The target was a MocB-like protein from Eubacteriales.

Target sequence: MQRNIIRQFRLNKEENETLKRKAKLCCVTDSALIRMLILGFIPKPKPDKEFYDALRYLSSISNSLHQISAKANALNFVDVPKLEKELKNIEKLKDDLYSKYINPDRDDDKWR

Starting binder sequence: SKEELEELIAIARKALAATKAYSDGDISLSEFAKQIKEAKSDFSKSFRKFAVEQLSKRGLVDPDNVSDSDIRSALSQFV

Folding the sequences together gives this model.
């Protein structure tokens, strides 16, 4: 859907600097940040590359364990539940880290 | 071998422990990233050894001349 509607409003110096600073930290445009806030999202500063690298390495380990689990019968392994438990634990913590540091929070209760 | 699988699980548990410690606020991002990088390095070495052994026993790879790409391709083929 095209964004054709223009609205204008005034900001003081502090408000403008805060908007610019937060948009830069989140790696989005000023207008994108405003749209997120209107939609009830609470955006977060973009994590460092070091954080994303750590998550990528964790995902690589998880993917390799999944390959072993998927081939368990062909590999003649009997401890598949132990392997699957570790896989579930890794994925849960990855999801928790995404929710904590990457995914915007929602503050819908006050506006619903 | 069974020992190699247990080693892979043990390394994965080290990575899991580092992730939980970071999520709980017990270690810094820098320490978390360091521990995950070390675990990934250790895991990759052990996983390659494990995978080459299993695939070569089944005649799917040449253990003397195998790339990571060859390993991934061969893993998709065995039953």
């Amino acid at each position: 859907m095209q964004r054709n509607i223009i609205r204008q409003f005034r900001l003081n110096k502090e408000e403008n600097e805060t908007l610019k600073r937060k948009a830069k930290l989140c790696c989005v445009t000023d207008s994108a940040l405003i749209r997120m806030l209107i939609l009830g999202f609470i955006p977060k500063p973009k994590p460092d590359k070091e954080f994303y690298d750590a998550l990528r390495y964790l995902s690589s380990i998880s993917n390799s364990l999944h390959q072993i689990s998927a081939k368990a019968n062909a590999l003649n392994f009997v401890d598949v539940p132990k392997l699957e438990k570790e896989l579930k634990n890794i994925e849960k913590l990855k999801d928790d880290l995404y929710s904590k540091y990457i995914n915007p929070d929602r503050d819908d209760d006050k506006w619903r | 071998s069974k020992e190699e699988l247990e080693e892979l699980i043990a390394i994965a548990r080290k990575a899991l422990a580092a992730t939980k410690a970071y999520s709980d606020g017990d270690i810094s991002l820098s320490e978390f990233a360091k521990q995950i990088k070390e675990a990934k390095s250790d895991f990759s070495k052990s996983f390659r050894k494990f995978a080459v052994e299993q695939l070569s026993k089944r005649g799917l790879v040449d253990p003397d001349n195998v790339s990571d790409s060859d390993i991934r391709s061969a893993l998709s083929q065995f039953v």

Every structure and binding outcome described here came from a prediction model, and none was measured.

Round 1 tested p.Lys37His in the binder's second helix, where the lysine lay against target Tyr57. Introducing it was predicted to lower binding relative to the starting design, which was kept. The binder shifted, leaving His37 only grazing target Ser69 and bringing binder Leu8 against target Leu58. The lysine's long, flexible chain may have covered the tyrosine ring in a way that histidine could not.

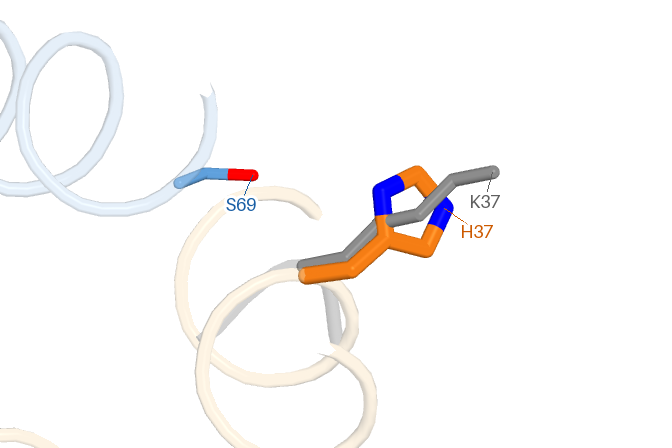
The p.Lys37His site near target Ser69, with the old binder overlaid on the new pose, the old side chain gray, the new one orange and target residues blue. Throughout, dashed lines are the polar contacts of just the one model drawn; only those that persist from model to model count as bonds in the text.

Round 2 combined p.Leu8Glu + p.Tyr22Ile in the first helix. Leu8 only brushed target Ile68, while Tyr22 nestled against target Phe51, Leu97 and Tyr101. Predicted binding went down, and the pair was dropped. The model could not place this variant with confidence. Either losing the broad aromatic ring or putting a charge near a nonpolar surface could have been responsible.

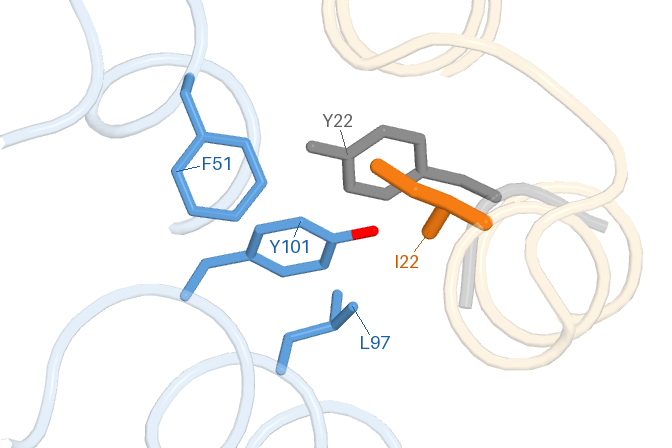
The p.Tyr22Ile site with target Phe51, Leu97 and Tyr101.

Round 3 brought p.Ser1Ile + p.Leu16Gln + p.Lys40Ile. Ser1 skimmed target Phe77, and Leu16 rested on target Asn89, Ile90 and Leu93. Lys40 ran alongside target Tyr57 and hydrogen-bonded to target Ser60. Due to these substitutions, the modelled interaction was severely undermined, and the starting design stood. No reliable pose emerged. Isoleucine could not have kept the side-chain hydrogen bond to Ser60, but its share of the loss was not isolated.

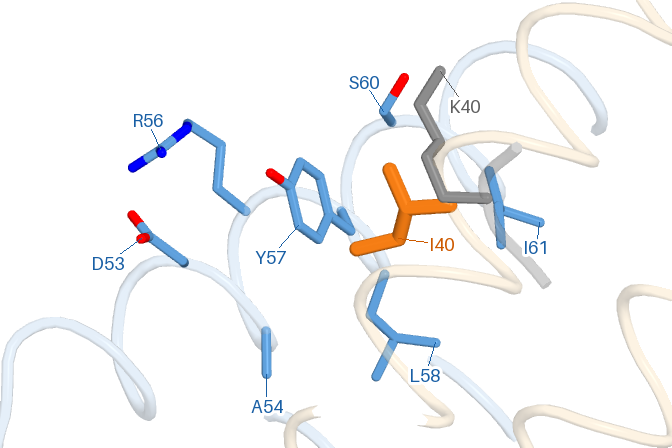
The p.Lys40Ile site among target residues including Tyr57, Ser60 and Ile61, with the variant overlaid on the earlier pose.

Round 4 tried p.Phe47Ser, replacing a second-helix ring that sat against target Ser64 and Ile68. Introducing the serine was predicted to weaken binding, so it was discarded. The binder's placement became uncertain. A small polar side chain probably left bare the nonpolar surface of Ile68 that the ring had covered.

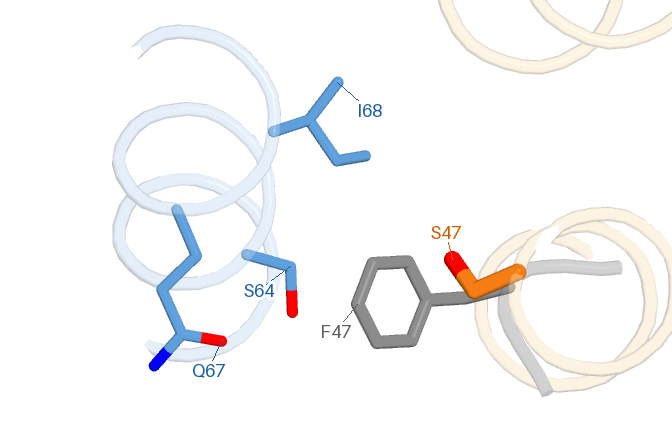
The p.Phe47Ser site with target Ser64, Gln67 and Ile68.

Round 5 made p.Leu29Asn near the start of the second helix, where the leucine met target Phe51. Predicted binding fell, and the leucine stayed. In a shifted pose, Asn29 touched target Leu75 and hydrogen-bonded to the backbone of target Ala72, far along the helix from its former partner. The leucine's nonpolar contact with Phe51 had probably helped hold this end of the binder in place.

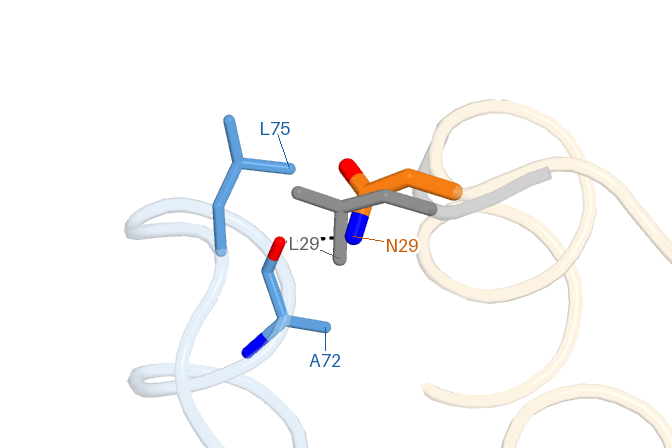
The p.Leu29Asn site with target Ala72 and Leu75, with the old binder overlaid on the new pose.

Round 6 tested p.Lys40His alone, at the lysine that contacted target Tyr57 and Ser60. Due to this substitution, the modelled interaction was reinforced, and the variant became the best design so far. The pose shifted, with His40 keeping the Tyr57 contact and the Ser60 hydrogen bond while also reaching target Ile61. The imidazole seemed to suit this partly polar spot, offering both a flat face for packing and nitrogens for hydrogen bonding.

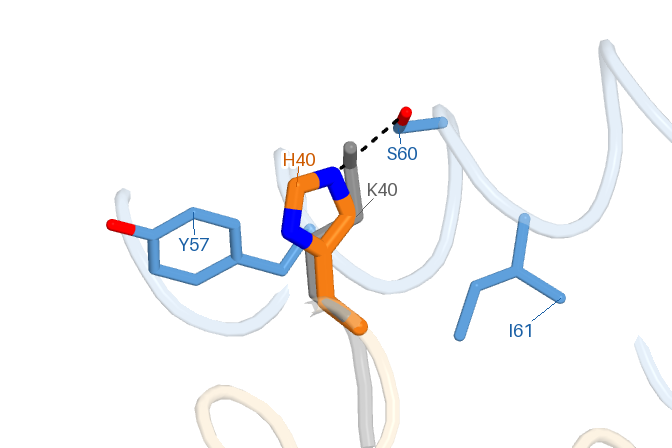
The p.Lys40His site with target Tyr57, Ser60 and Ile61.

Round 7 added p.Leu29Met + p.Ile36Phe + p.Phe43Leu to that design, all in the second helix. On the target, Leu29 touched Glu50 and Phe51, Ile36 touched Ala54 and Tyr57, and Phe43 covered Ile61, Ser64 and Leu65. Introducing the set was predicted to lower binding sharply, and it was rejected. No trustworthy arrangement of the complex was found. Every replacement was hydrophobic, which suggested that shape mattered along this face as well as nonpolar character.

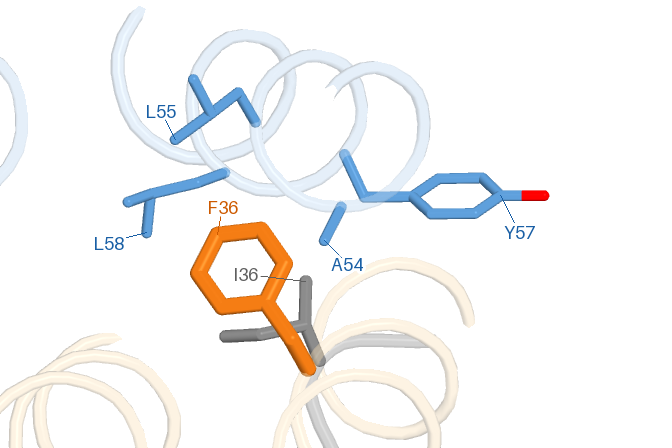
The p.Ile36Phe site with target Ala54, Leu55, Tyr57 and Leu58, with the variant overlaid on the earlier pose.

Round 8 paired p.Ala15Tyr + p.Ser30Asp. Ala15, in the first helix, lightly touched target Leu58 and Ile61, and Ser30, in the second, grazed target Glu50. Predicted binding went down steeply, so neither was kept. The model again failed to settle on a pose. Tyrosine may have been too large for the alanine's space, and aspartate may have repelled Glu50.

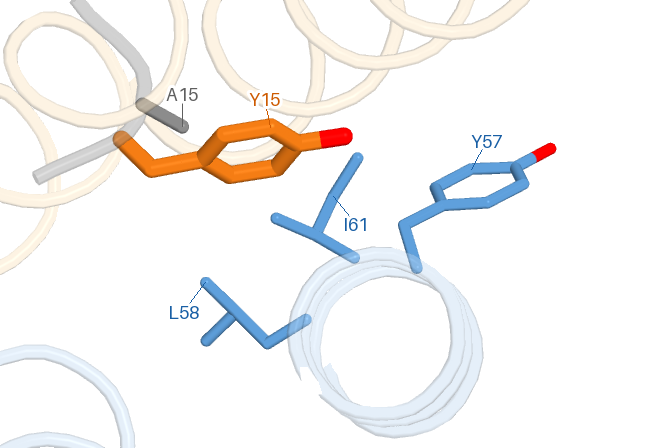
The p.Ala15Tyr site with target Tyr57, Leu58 and Ile61.

Round 9 combined p.Phe32Tyr + p.Arg58Lys + p.Phe78Leu. In the second helix, Phe32 lay against target Ala54 and Leu97, while Arg58 touched target Leu75 and hydrogen-bonded to the backbone of target Ala74. Phe78, in the binder's tail, made a backbone hydrogen bond to target Lys71. Due to these substitutions, the modelled interaction was strengthened, and all three entered the best design so far.

Tyr32 kept Ala54 but lost Leu97, and Lys58 kept the Ala74 bond but left Leu75. Leu78 held its backbone bond and tucked against target Lys71, Ala74 and Leu75, while binder Ile36 reached target Leu58. A snugger tail was a plausible explanation, though no substitution could be credited alone.

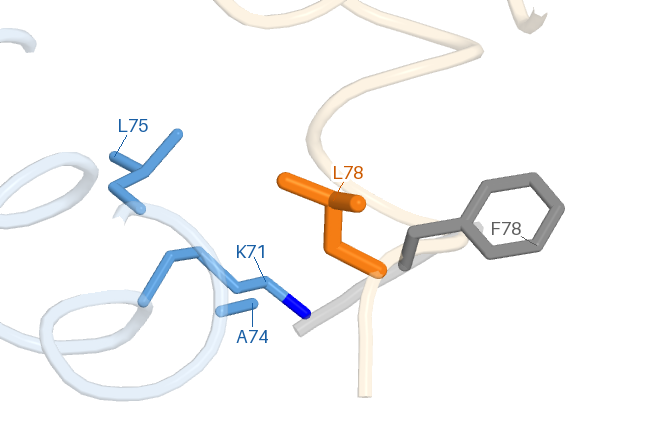
The p.Phe78Leu site with target Lys71, Ala74 and Leu75.

Round 10 tried p.Lys20Gln in the first helix, where the lysine made only glancing contact with target Leu93. Introducing it was predicted to leave binding essentially intact, and the best design so far was retained. Gln20 sat more fully against Leu93. This edge position apparently accepted a long polar side chain with or without a charge.

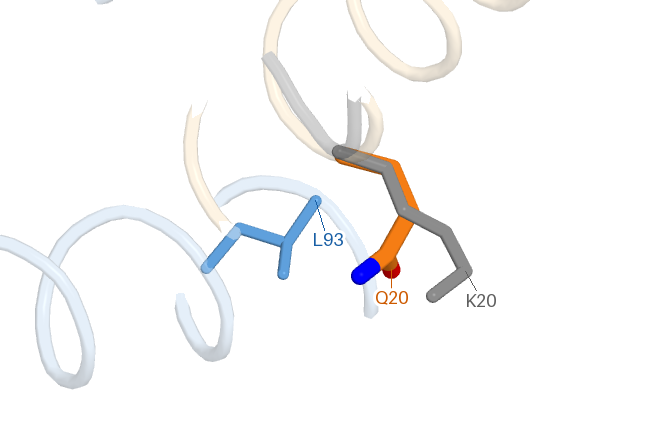
The p.Lys20Gln site with target Leu93.

Round 11 brought p.Leu5Phe + p.Leu16Ile + p.Ile36Arg. On the target, Leu5 met Phe77, Leu16 met Asn89, Ile90 and Leu93, and Ile36 met Ala54, Tyr57 and Leu58. Predicted binding dropped heavily, and the set was discarded. Phe5 moved onto target Val78, Asp79 and Leu83, and Ile16 kept only Ile90. Arg36 formed a salt bridge with target Glu50 and stayed against Tyr57, but left Ala54 and Leu58. Binder Tyr22 also lost its entire aromatic and aliphatic cradle. The salt bridge apparently could not repay so much lost packing.

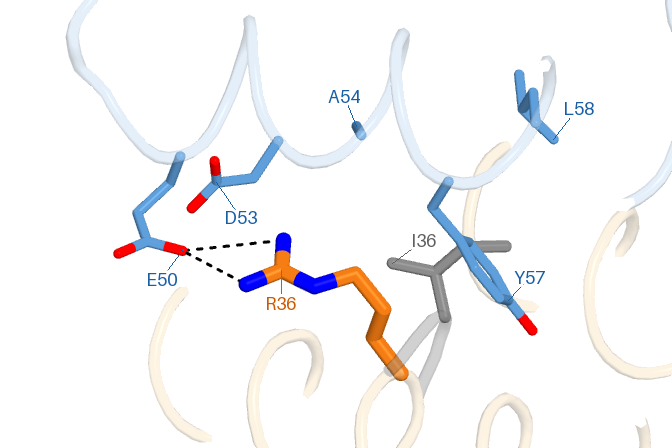
The p.Ile36Arg site with target Glu50, Asp53, Ala54, Tyr57 and Leu58.

Round 12 tested p.Leu29Gln, at the leucine lying against target Glu50 and Phe51. Due to this substitution, the modelled interaction was badly undermined, and it was not carried forward. The pose shifted, although Gln29 still touched Phe51 and hydrogen-bonded to target Asp48 and Glu50. Together with the asparagine result, this suggested that an amide's hydrogen bonds were a poor trade for leucine's nonpolar fit.

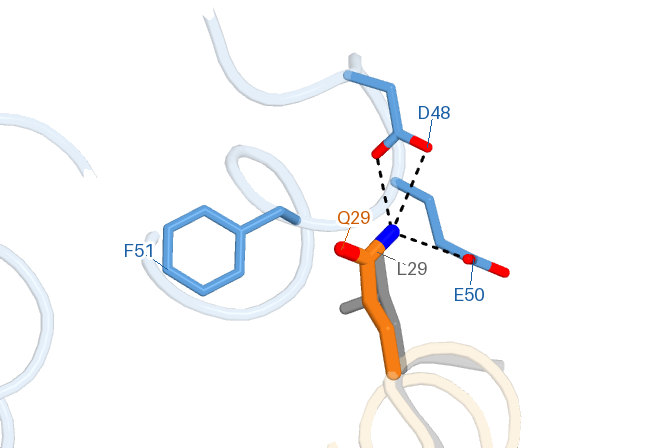
The p.Leu29Gln site with target Asp48, Glu50 and Phe51.

Round 13 isolated p.Phe43Leu, replacing the ring that spanned target Ile61, Ser64 and Leu65. Introducing it was predicted to reduce binding greatly, so the phenylalanine stayed. Leu43 kept Ile61 and Leu65 but lost Ser64. Further along, binder Phe47 also came off Ser64, and binder Gln54 left target Leu75, although the first helix gained contacts. The full ring was probably needed to seat the second helix, which may also help explain round 7.

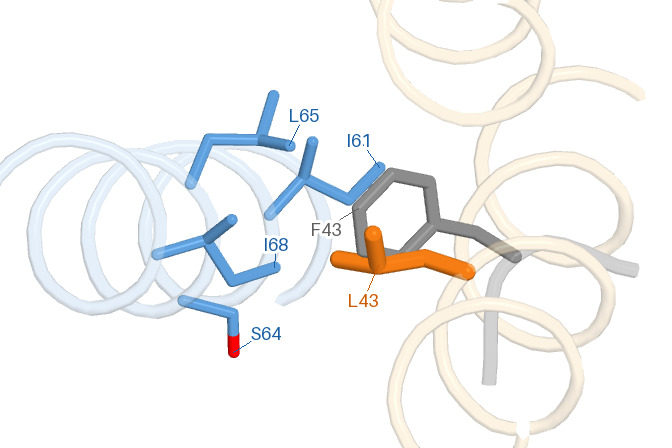
The p.Phe43Leu site with target Ile61, Ser64, Leu65 and Ile68.

Round 14 paired p.Ser23Gly + p.Phe50Leu. Ser23, late in the first helix, hydrogen-bonded through its backbone to target Lys100, and Phe50, in the second, leaned on target Ile68 and Leu75. Predicted binding stayed about where it was, and the pair was not adopted. Gly23 preserved the bond, which needed no side chain. Leu50 switched to target Phe77, perhaps exchanging one nonpolar contact for another of similar worth.

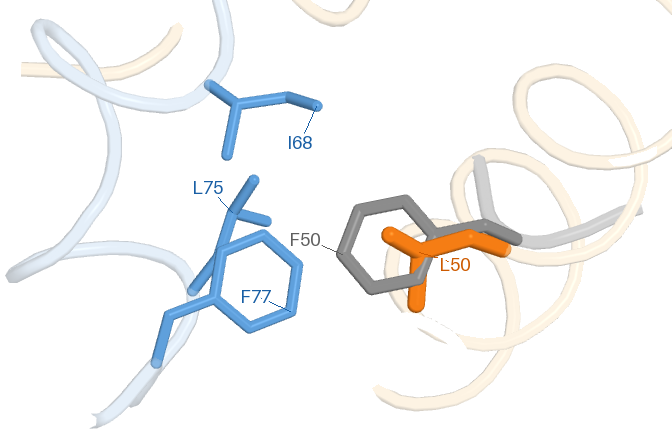
The p.Phe50Leu site with target Ile68, Leu75 and Phe77.

Round 15 combined p.Leu5Met + p.Leu16Ala in the first helix. Leu5 touched target Phe77, and Leu16 rested on target Asn89, Ile90 and Leu93. Due to the pair, the modelled interaction was reinforced, making this the best design so far. Met5 kept Phe77, while Ala16 only skimmed the leucine's former partners. Binder Ile9 gained target Phe77 and Leu83, and binder Ala12 reached target Leu65, though binder Phe50 lost target Ile68. Less bulk at position 16 may have let the helix settle closer, but the methionine could also have contributed. The earlier glutamine and isoleucine at 16 were both larger than alanine, though neither was tested alone.

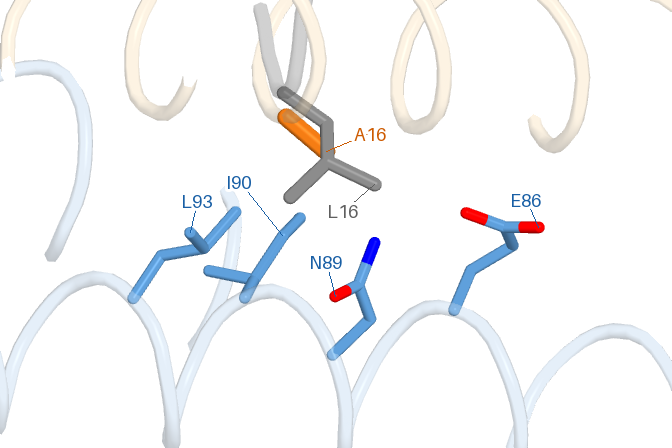
The p.Leu16Ala site with target Glu86, Asn89, Ile90 and Leu93.

Round 16 tried p.Glu6Gln + p.Ser30Asn. Glu6, in the first helix, had no lasting contact with the target, and Ser30 grazed target Glu50. Introducing them was predicted to leave binding much the same, and neither was kept. Gln6 likewise found no steady partner, while Asn30 hydrogen-bonded to Glu50. Such a peripheral bond probably gained little over hydrogen bonding with water.

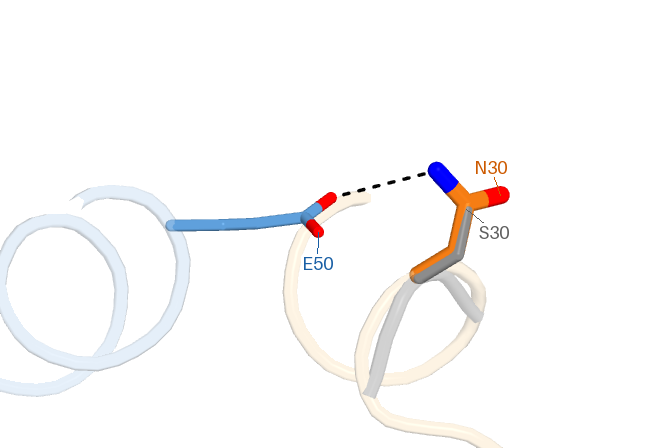
The p.Ser30Asn site with target Glu50.

The best design overall came from round 15 and carried p.Leu5Met + p.Leu16Ala + p.Phe32Tyr + p.Lys40His + p.Arg58Lys + p.Phe78Leu. It was predicted to bind far better than the starting design, with a confidently modelled interface.

Final binder sequence: SKEEMEELIAIARKAAAATKAYSDGDISLSEYAKQIKEAHSDFSKSFRKFAVEQLSKKGLVDPDNVSDSDIRSALSQLV

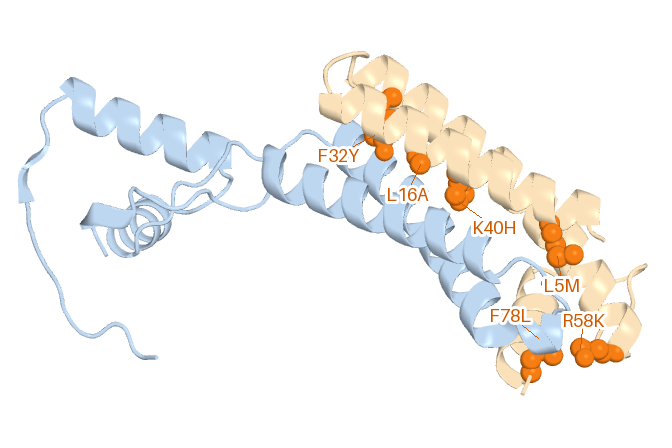
The whole final complex, with the target pale blue, the binder pale orange and side chains that differ from the start as orange spheres.

The predictions favored close, mostly nonpolar coverage of the target from Phe51 to Leu75 by the binder's second helix. Single substitutions supported leucine at 29 against target Phe51, lysine at 37 along Tyr57, and phenylalanines at 43 and 47 over Ile61, Leu65 and Ile68. Position 40 did best with histidine, which could both pack and hydrogen-bond to target Ser60.

Less directly, the predictions favored isoleucine at binder position 36, tyrosine at 22 against target Phe51, Leu97 and Tyr101, and small residues at 15 and 16. Methionine at 5 beside target Phe77 and leucine at 78 beside target Lys71 and Leu75 also belonged to favored combinations. Binder positions 6, 20, 23, 30 and 50 tolerated the modest changes of rounds 10, 14 and 16. The predictions argued against shrinking the rings at 43 and 47, and against giving up nonpolar packing for polar contacts with the target's acidic edge at Asp48 and Glu50.